Q: How does a helical binder grip a site that mixes nonpolar side chains with charged groups and loop backbone in need of hydrogen-bond partners? The target is the Rieske iron-sulfur subunit of the cytochrome bc1 complex from Actinomycetota, and the design is a 92-residue minibinder.

Target: MNRRGFLRTAAISAGAFVFGRTQSAIAAAPKKIVKLSKFPVGSAQKFVAANGAPAYLFRTKAGVFAYSAICTHQGCTVEYLKAGKKLVCPCHLGSFDPFKSGRVVSGEPERPLDKISVSIKSDWIVQP

Starting binder: GLSESERISRKIQKLKGDIGTYALMIIMVREAKKKGNIARYRQLKRNAFRQIRKVKRQIKRAEKKKLTKKQRRRLKRLRKQLKRVKRRVKRA

Backbone model:
Amino acid sequence: MNRRGFLRTAAISAGAFVFGRTQSAIAAAPKKIVKLSKFPVGSAQKFVAANGAPAYLFRTKAGVFAYSAICTHQGCTVEYLKAGKKLVCPCHLGSFDPFKSGRVVSGEPERPLDKISVSIKSDWIVQP
Amino acid sequence: GLSESERISRKIQKLKGDIGTYALMIIMVREAKKKGNIARYRQLKRNAFRQIRKVKRQIKRAEKKKLTKKQRRRLKRLRKQLKRVKRRVKRA
């Protein structure tokens, strides 16, 4: 009748359960964002965080860092404007400085953007 | 705590930051227009004018307080800057 489970696990039965556990471990592995070689110093890029929410990644000579793009006022999504080096909320025109720990620069927000942990693993910037 | 004069100076500095952000917002308005996203363009302009009115009222309230000569000059400059930014948003 239906032998797909056994045939696939039989072909890799030790390897399939190992691959199954490995697939679960891979599912818990760091989420890749962008290759480091494609993200030089001075770069800024939007990405989707592990929780599905919008975020922004930055690189300076000091390293890589990231913030939630969710405005701390009422939850609108902020946008990066390179000309002013600010993350700007289009709803109520609050703004944040991504190079000063996400602190509020202007508007109605009363706390910084939430930080998102990122790191460099091999040649990838990842969210652990 | 902060003295009344220090609170007023912090408010003036905050208002300066607000007006500067509105100038950056003009970039977003222009990009929405270039991309033909008319709904976003209109919404961004509505949002900007709403915030400009709020800041104008905050400047008026601050002008009613007991101000140093320096604080009064700073508010006058902010009022002029807000008027210029409002004109730029309208034309965008």
């Amino acid at each position: 009748m239906n032998r797909r489970g056994f045939l696939r696990t039989a072909a890799i039965s030790a390897g399939a359960f190992v691959f199954g556990r490995t697939q679960s471990a891979i599912a818990a592995a760091p989420k890749k964002i962008v290759k480091l070689s494609k993200f030089p110093v001075g770069s800024a890029q939007k990405f989707v965080a592990a929780n599905g929410a919008p975020a922004y990644l930055f690189r300076t000579k000091a390293g890589v860092f990231a913030y939630s793009a969710i405005c701390t006022h009422q939850g609108c999504t902020v946008e990066y404007l390179k000309a002013g080096k600010k993350l700007v909320c289009p709803c109520h025109l609050g703004s944040f400085d991504p190079f000063k720990s996400g602190r509020v620069v202007s508007g109605e927000p009363e706390r910084p953007l939430d930080k998102i942990s990122v790191s460099i693993k091999s040649d990838w910037i990842v969210q652990p | 705590g902060l003295s009344e004069s220090e609170r007023i100076s912090r408010k003036i500095q905050k208002l300066k930051g607000d007006i500067g952000t509105y100038a950056l917002m003009i970039i977003m308005v222009r990009e929405a227009k270039k991309k033909g996203n008319i709904a976003r363009y209109r919404q961004l302009k509505r949002n900007a004018f709403r915030q400009i009115r709020k800041v104008k009222r905050q400047i008026k309230r601050a002008e009613k307080k007991k101000l140093t000569k320096k604080q009064r000059r700073r508010l006058k400059r902010l009022r002029k800057q807000l008027k210029r930014v409002k004109r730029r948003v309208k034309r965008a």

A: It has to match each kind of chemistry in turn. In the starting design, helix 1 lies against target residues including Leu81, Pro90 and Leu93, and hydrogen-bonds to Ser95, Ser106 and Gly107. Helix 2 meets the target's Pro90 to His92 loop and forms salt bridges with its Glu79 and Glu108. All structures and outcomes here are computed predictions, not measurements. Each variant is compared with the parent, meaning the best design so far.

Q: Is the interaction likely to be reinforced by M25G in the binder?

A: No, likely left as is. Met25, on helix 1, rests against the target's Pro90 and Leu93, while glycine only grazes Leu93. The long side chain seems to bring little net benefit. The parent stays.

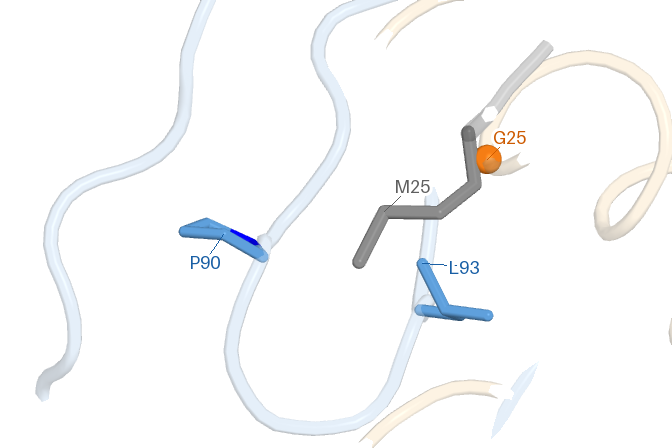
M25G is shown by target Pro90 and Leu93, with the old side chain gray, the new residue orange and target residues blue. Dashes in these pictures mark polar contacts in a single prediction; the discussion ignores those that don't recur across predictions.

Q: Up, down or flat: how does L24Q affect binding?

A: Down, by prediction. Leu24 on helix 1 sits against target Gly84 and Lys86. Glutamine only brushes these and nearby Leu81 and Val88, so a polar amide is probably a poor replacement for leucine's packing.

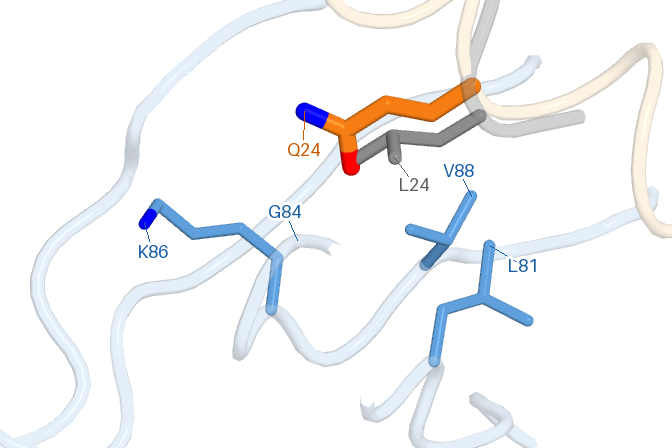
L24Q is shown with target Leu81, Gly84, Lys86 and Val88.

Q: Is Q51F expected to enhance or reduce affinity?

A: It is expected to reduce it. Gln51 on helix 2 contacts target His92 and Leu93. Phenylalanine keeps Leu93 but trades His92 for Glu108, while binder Leu24 picks up target Leu81. A nonpolar ring may be a poor neighbor for that carboxylate.

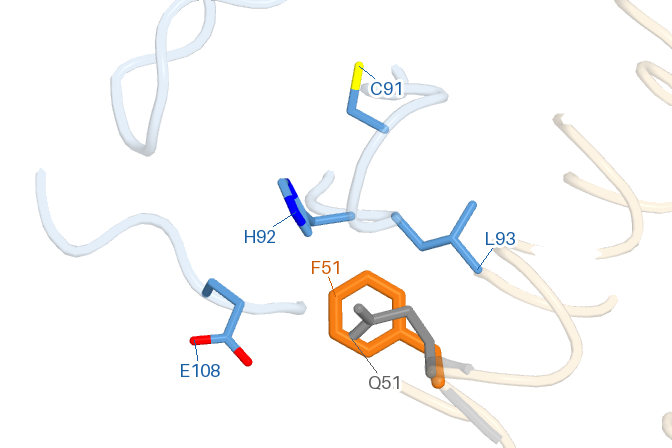
Q51F is shown with target Cys91, His92, Leu93 and Glu108.

Q: Explain what I27W does to binding.

A: It impairs predicted binding. Ile27 on helix 1 just reaches target Leu81 and Ala83. Tryptophan makes fuller contact with Ala83, but that apparently does not pay for placing a bulky ring at the edge of the interface.

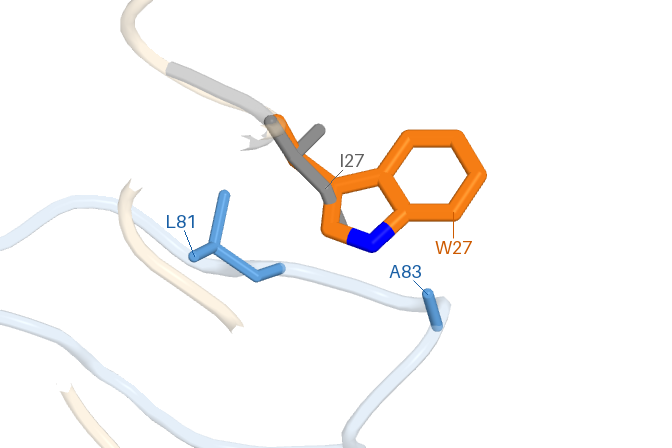
I27W is shown with target Leu81 and Ala83.

Q: Would the D18Q variant be a stronger or a weaker candidate?

A: Weaker, the prediction suggests. Asp18 on helix 1 hydrogen-bonds to the backbone of target Gly107. Glutamine loses that bond and leans on target Ser106, perhaps because its extra carbon moves the polar end out of position.

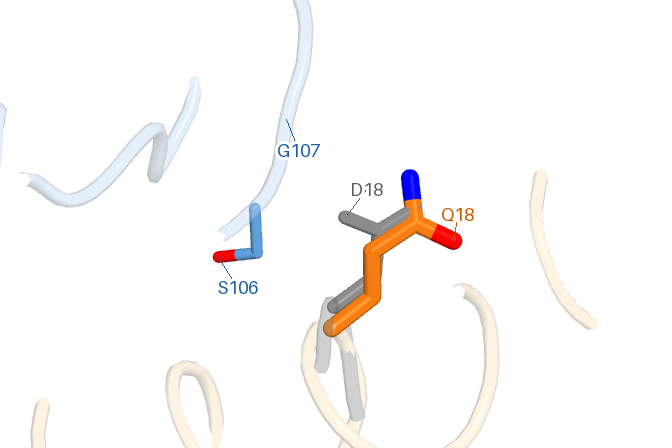
D18Q is shown with target Ser106 and Gly107.

Q: What would you expect from Q51N?

A: Expect weaker binding. Asparagine touches target His92 and Leu93 as glutamine does, though binder Leu24 loses its contact with target Gly84. The shorter side chain may shift how the binder sits, but the local contacts do not explain the drop.

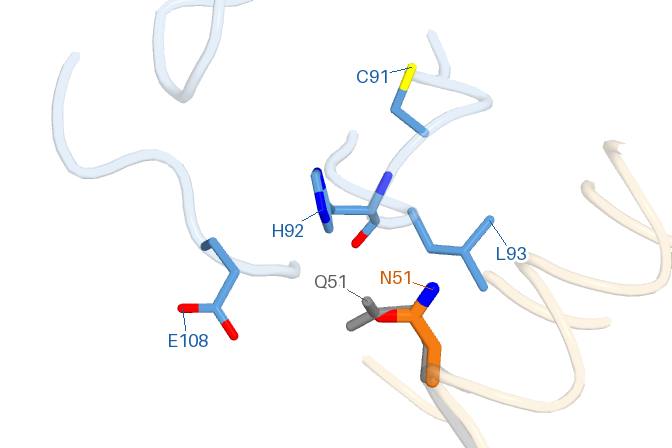
Q51N is shown with target Cys91, His92, Leu93 and Glu108.

Q: Is Y22A likely to reinforce the interaction?

A: No, it likely leaves it about the same. Tyr22 on helix 1 lies against target Leu93, which alanine hardly reaches. Binder Thr21 gains contact with that leucine and may compensate. The substitution is not kept.

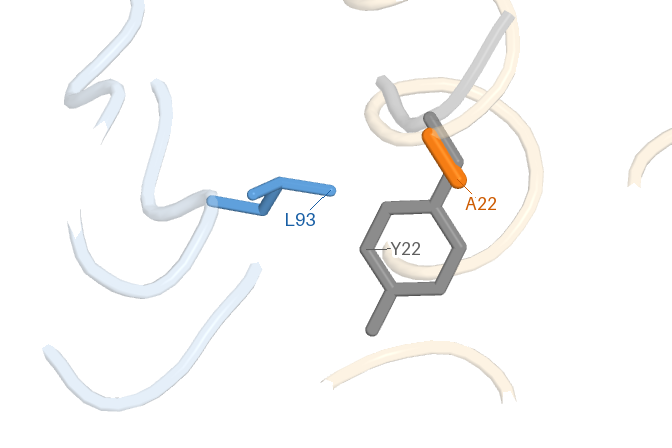
Y22A is shown with target Leu93.

Q: Does binding go up, down or stay flat with M28V?

A: Down, as computed. Met28 on helix 1 spans target Glu79, Leu81, Val88 and Pro90, and valine retains only Leu81. Binder Met25 gains contact with target Val88, and binder Asn47 gains a hydrogen bond to the backbone of target Cys91, but these do not seem to offset the lost reach.

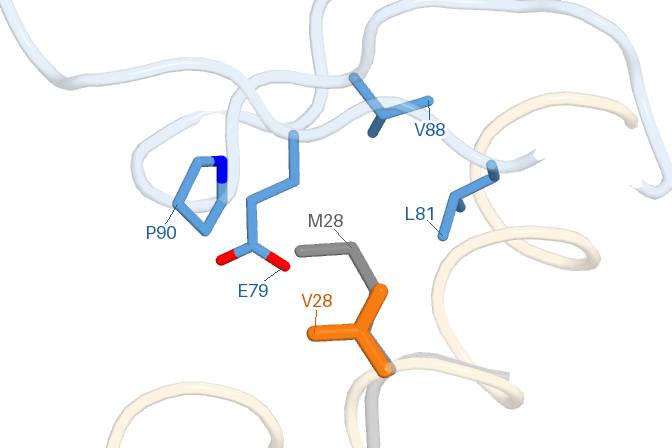
M28V is shown with target Glu79, Leu81, Val88 and Pro90.

Q: Should Q51Y be affinity-enhancing or affinity-reducing?

A: It is expected to be reducing. Tyrosine keeps glutamine's contacts with target His92 and Leu93, so those offer no explanation. With phenylalanine and asparagine also falling short, the position may need glutamine's particular combination of length, flexibility and polarity.

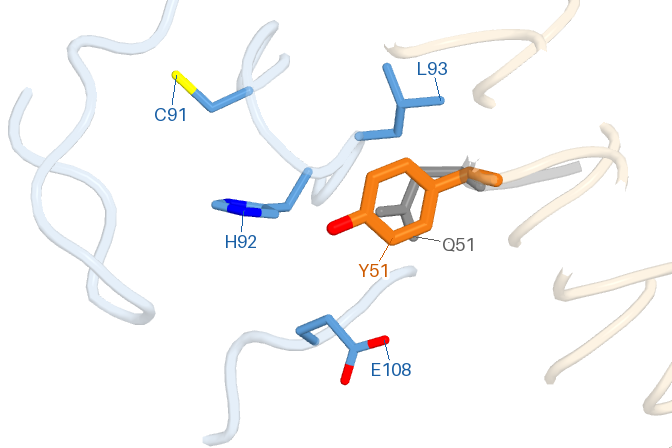
Q51Y is shown with target Cys91, His92, Leu93 and Glu108.

Q: What does I27K do to binding?

A: It is predicted to impair it. Lysine settles against target Ala83, where isoleucine only skims Ala83 and Leu81. As with tryptophan, a longer side chain adds contact without benefit, and the contacts leave the cause unclear.

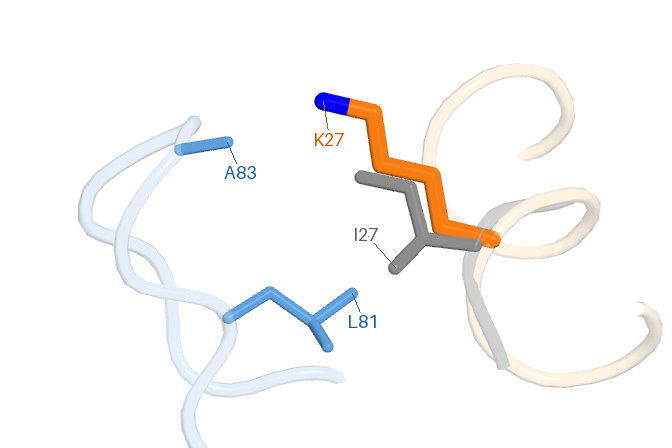
I27K is shown with target Leu81 and Ala83.

Q: Would I27V make a stronger or a weaker candidate?

A: Neither; it is predicted to be about equivalent. Valine keeps the faint touch on target Leu81 and loses the one on Ala83. A compact nonpolar residue seems sufficient here, and the parent keeps isoleucine.

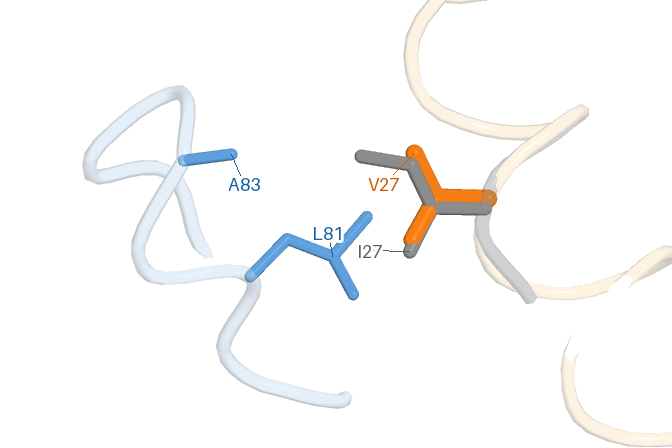
I27V is shown with target Leu81 and Ala83.

Q: What would you expect if the binder carried N47D?

A: Expect much weaker binding. Asn47 on helix 2 hydrogen-bonds to the backbone of target Pro90 and touches Cys91. The aspartate variant yields no reliable bound structure, so its contacts are unknown. Proline's backbone can only accept a hydrogen bond, so replacing an amide donor with a carboxylate plausibly breaks the pairing.

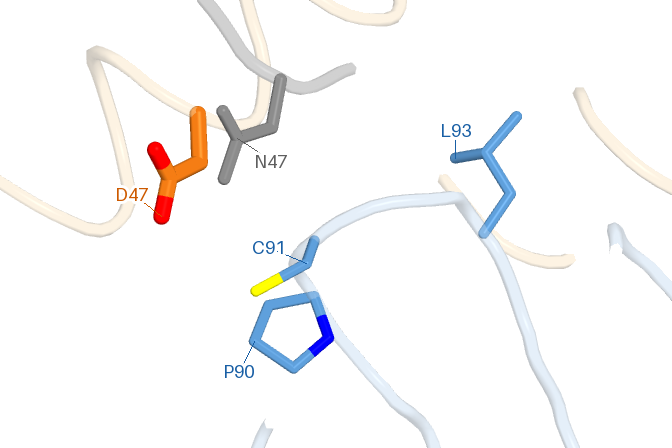
N47D is shown with target Pro90, Cys91 and Leu93.

Q: Is the interaction likely to be reinforced by L24V?

A: No, likely undermined, and badly. Leucine contacts target Gly84 and Lys86, whereas valine contacts Gly84 and Leu81. Taken with glutamine's result, this suggests that the position needs both nonpolar character and enough length to lie against target Lys86.

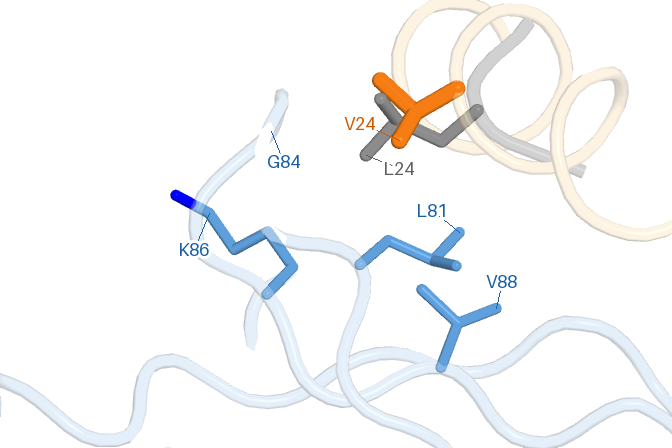
L24V is shown with target Leu81, Gly84, Lys86 and Val88.

Q: Up, down or flat for D18L?

A: Far down, in the prediction. Leucine rests on target Ser106 and Gly107 but cannot make aspartate's hydrogen bond to the backbone. Both replacements here lose that bond, and leucine may pay extra for covering a polar group without satisfying it.

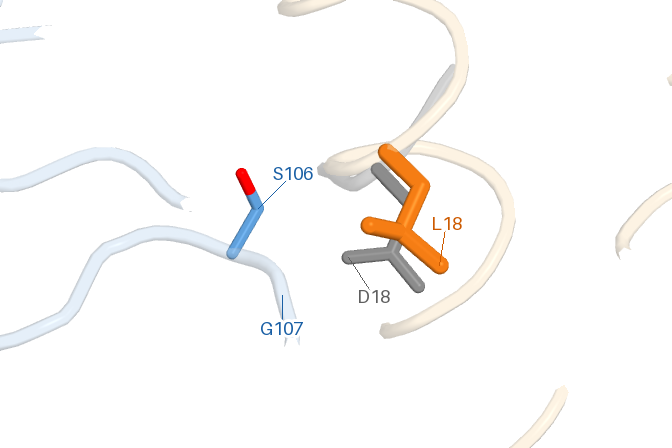
D18L is shown with target Ser106 and Gly107.

Q: Is G17N expected to enhance or reduce affinity?

A: It is expected to enhance it. Gly17 on helix 1 scarcely meets target Ser106. Asparagine contacts both Val105 and Ser106 and hydrogen-bonds to the Val105 backbone, probably adding an anchor beside the one from binder Asp18. This variant becomes the parent.

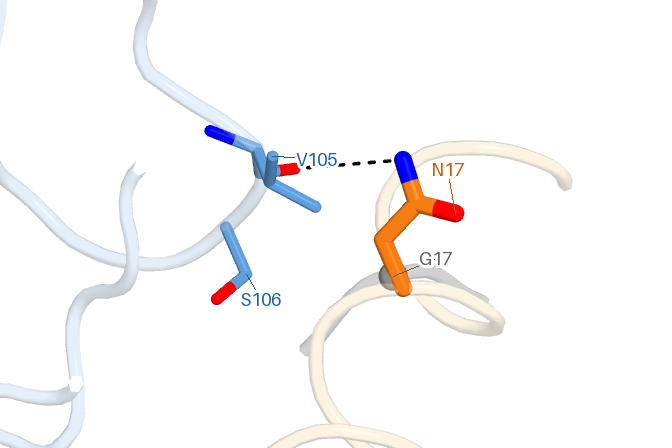
G17N is shown with target Val105 and Ser106.

Q: Explain what M25A does to the binding of this parent.

A: It enhances predicted binding. In this parent Met25 contacts target Leu93, and alanine does too, so the contacts do not account for the gain. Alanine favors a helix and has no flexible chain to immobilize. Glycine, neutral in the earlier parent, may fall short because it supports a helix poorly and hardly reaches Leu93. M25A is carried forward with G17N.

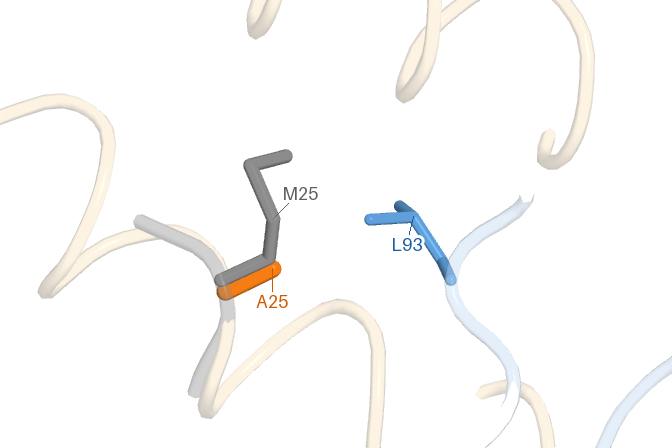
M25A is shown with target Leu93.

Q: Would the N47Y variant be a stronger or a weaker candidate?

A: Much weaker, as modelled. In this parent, Asn47 hydrogen-bonds to the backbones of target Pro90 and Cys91. Tyrosine still touches Cys91 but loses both bonds, while binder Thr21 gains contact with target Leu93. Along with aspartate's result, this points to a need for a small neutral amide. The parent stays.

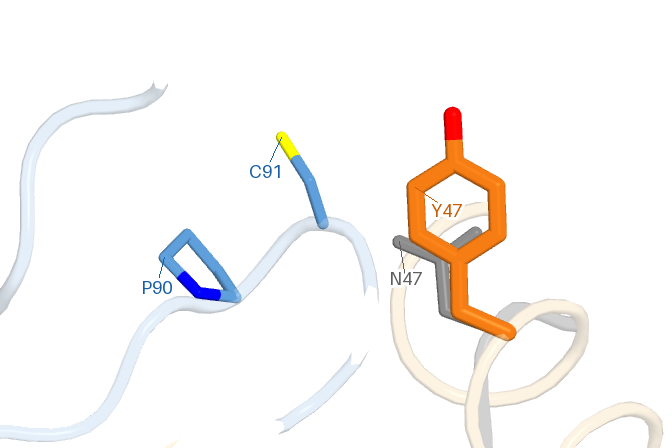
N47Y is shown with target Pro90 and Cys91.

Q: Which design comes out best overall?

A: The G17N/M25A variant, which is predicted to bind far better than the start and has a confidently modelled interface.

Its sequence: GLSESERISRKIQKLKNDIGTYALAIIMVREAKKKGNIARYRQLKRNAFRQIRKVKRQIKRAEKKKLTKKQRRRLKRLRKQLKRVKRRVKRA

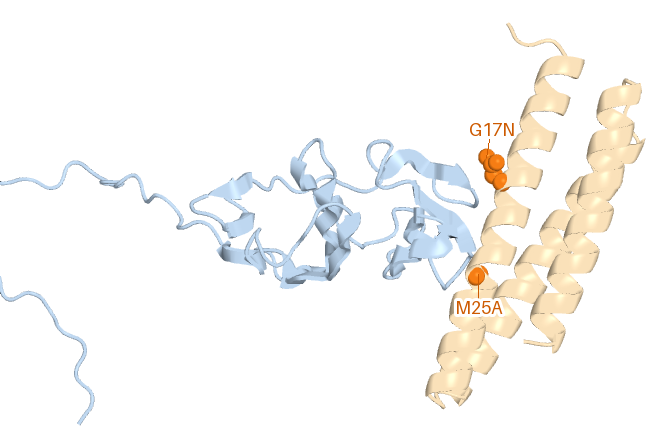
The whole complex is shown with the target pale blue, the binder pale orange and the G17N/M25A side chains as orange spheres.

Q: What does this target want from a binder?

A: The predictions favor short polar side chains that hydrogen-bond to its backbone: binder Asn17 to target Val105, Asp18 to Gly107, and Asn47 to Pro90 and Cys91. They also favor nonpolar reach from binder Leu24 and Met28, and glutamine at 51 against target His92 and Leu93. Alanine suits binder position 25, the ring at 22 appears dispensable, and 27 does best with a compact nonpolar residue.

Binder Lys14 and Thr21 add hydrogen bonds, Leu44 covers target Pro90, and Arg40 and Lys54 pair with target Glu79 and Glu108, though no variant probes these positions.

In the binder, the predictions argue against shortening 24 or 28, making 24 polar, placing a long side chain at 27, or putting a ring or a shorter amide at 51. The largest predicted losses come from valine at 24, leucine at 18, and aspartate or tyrosine at 47.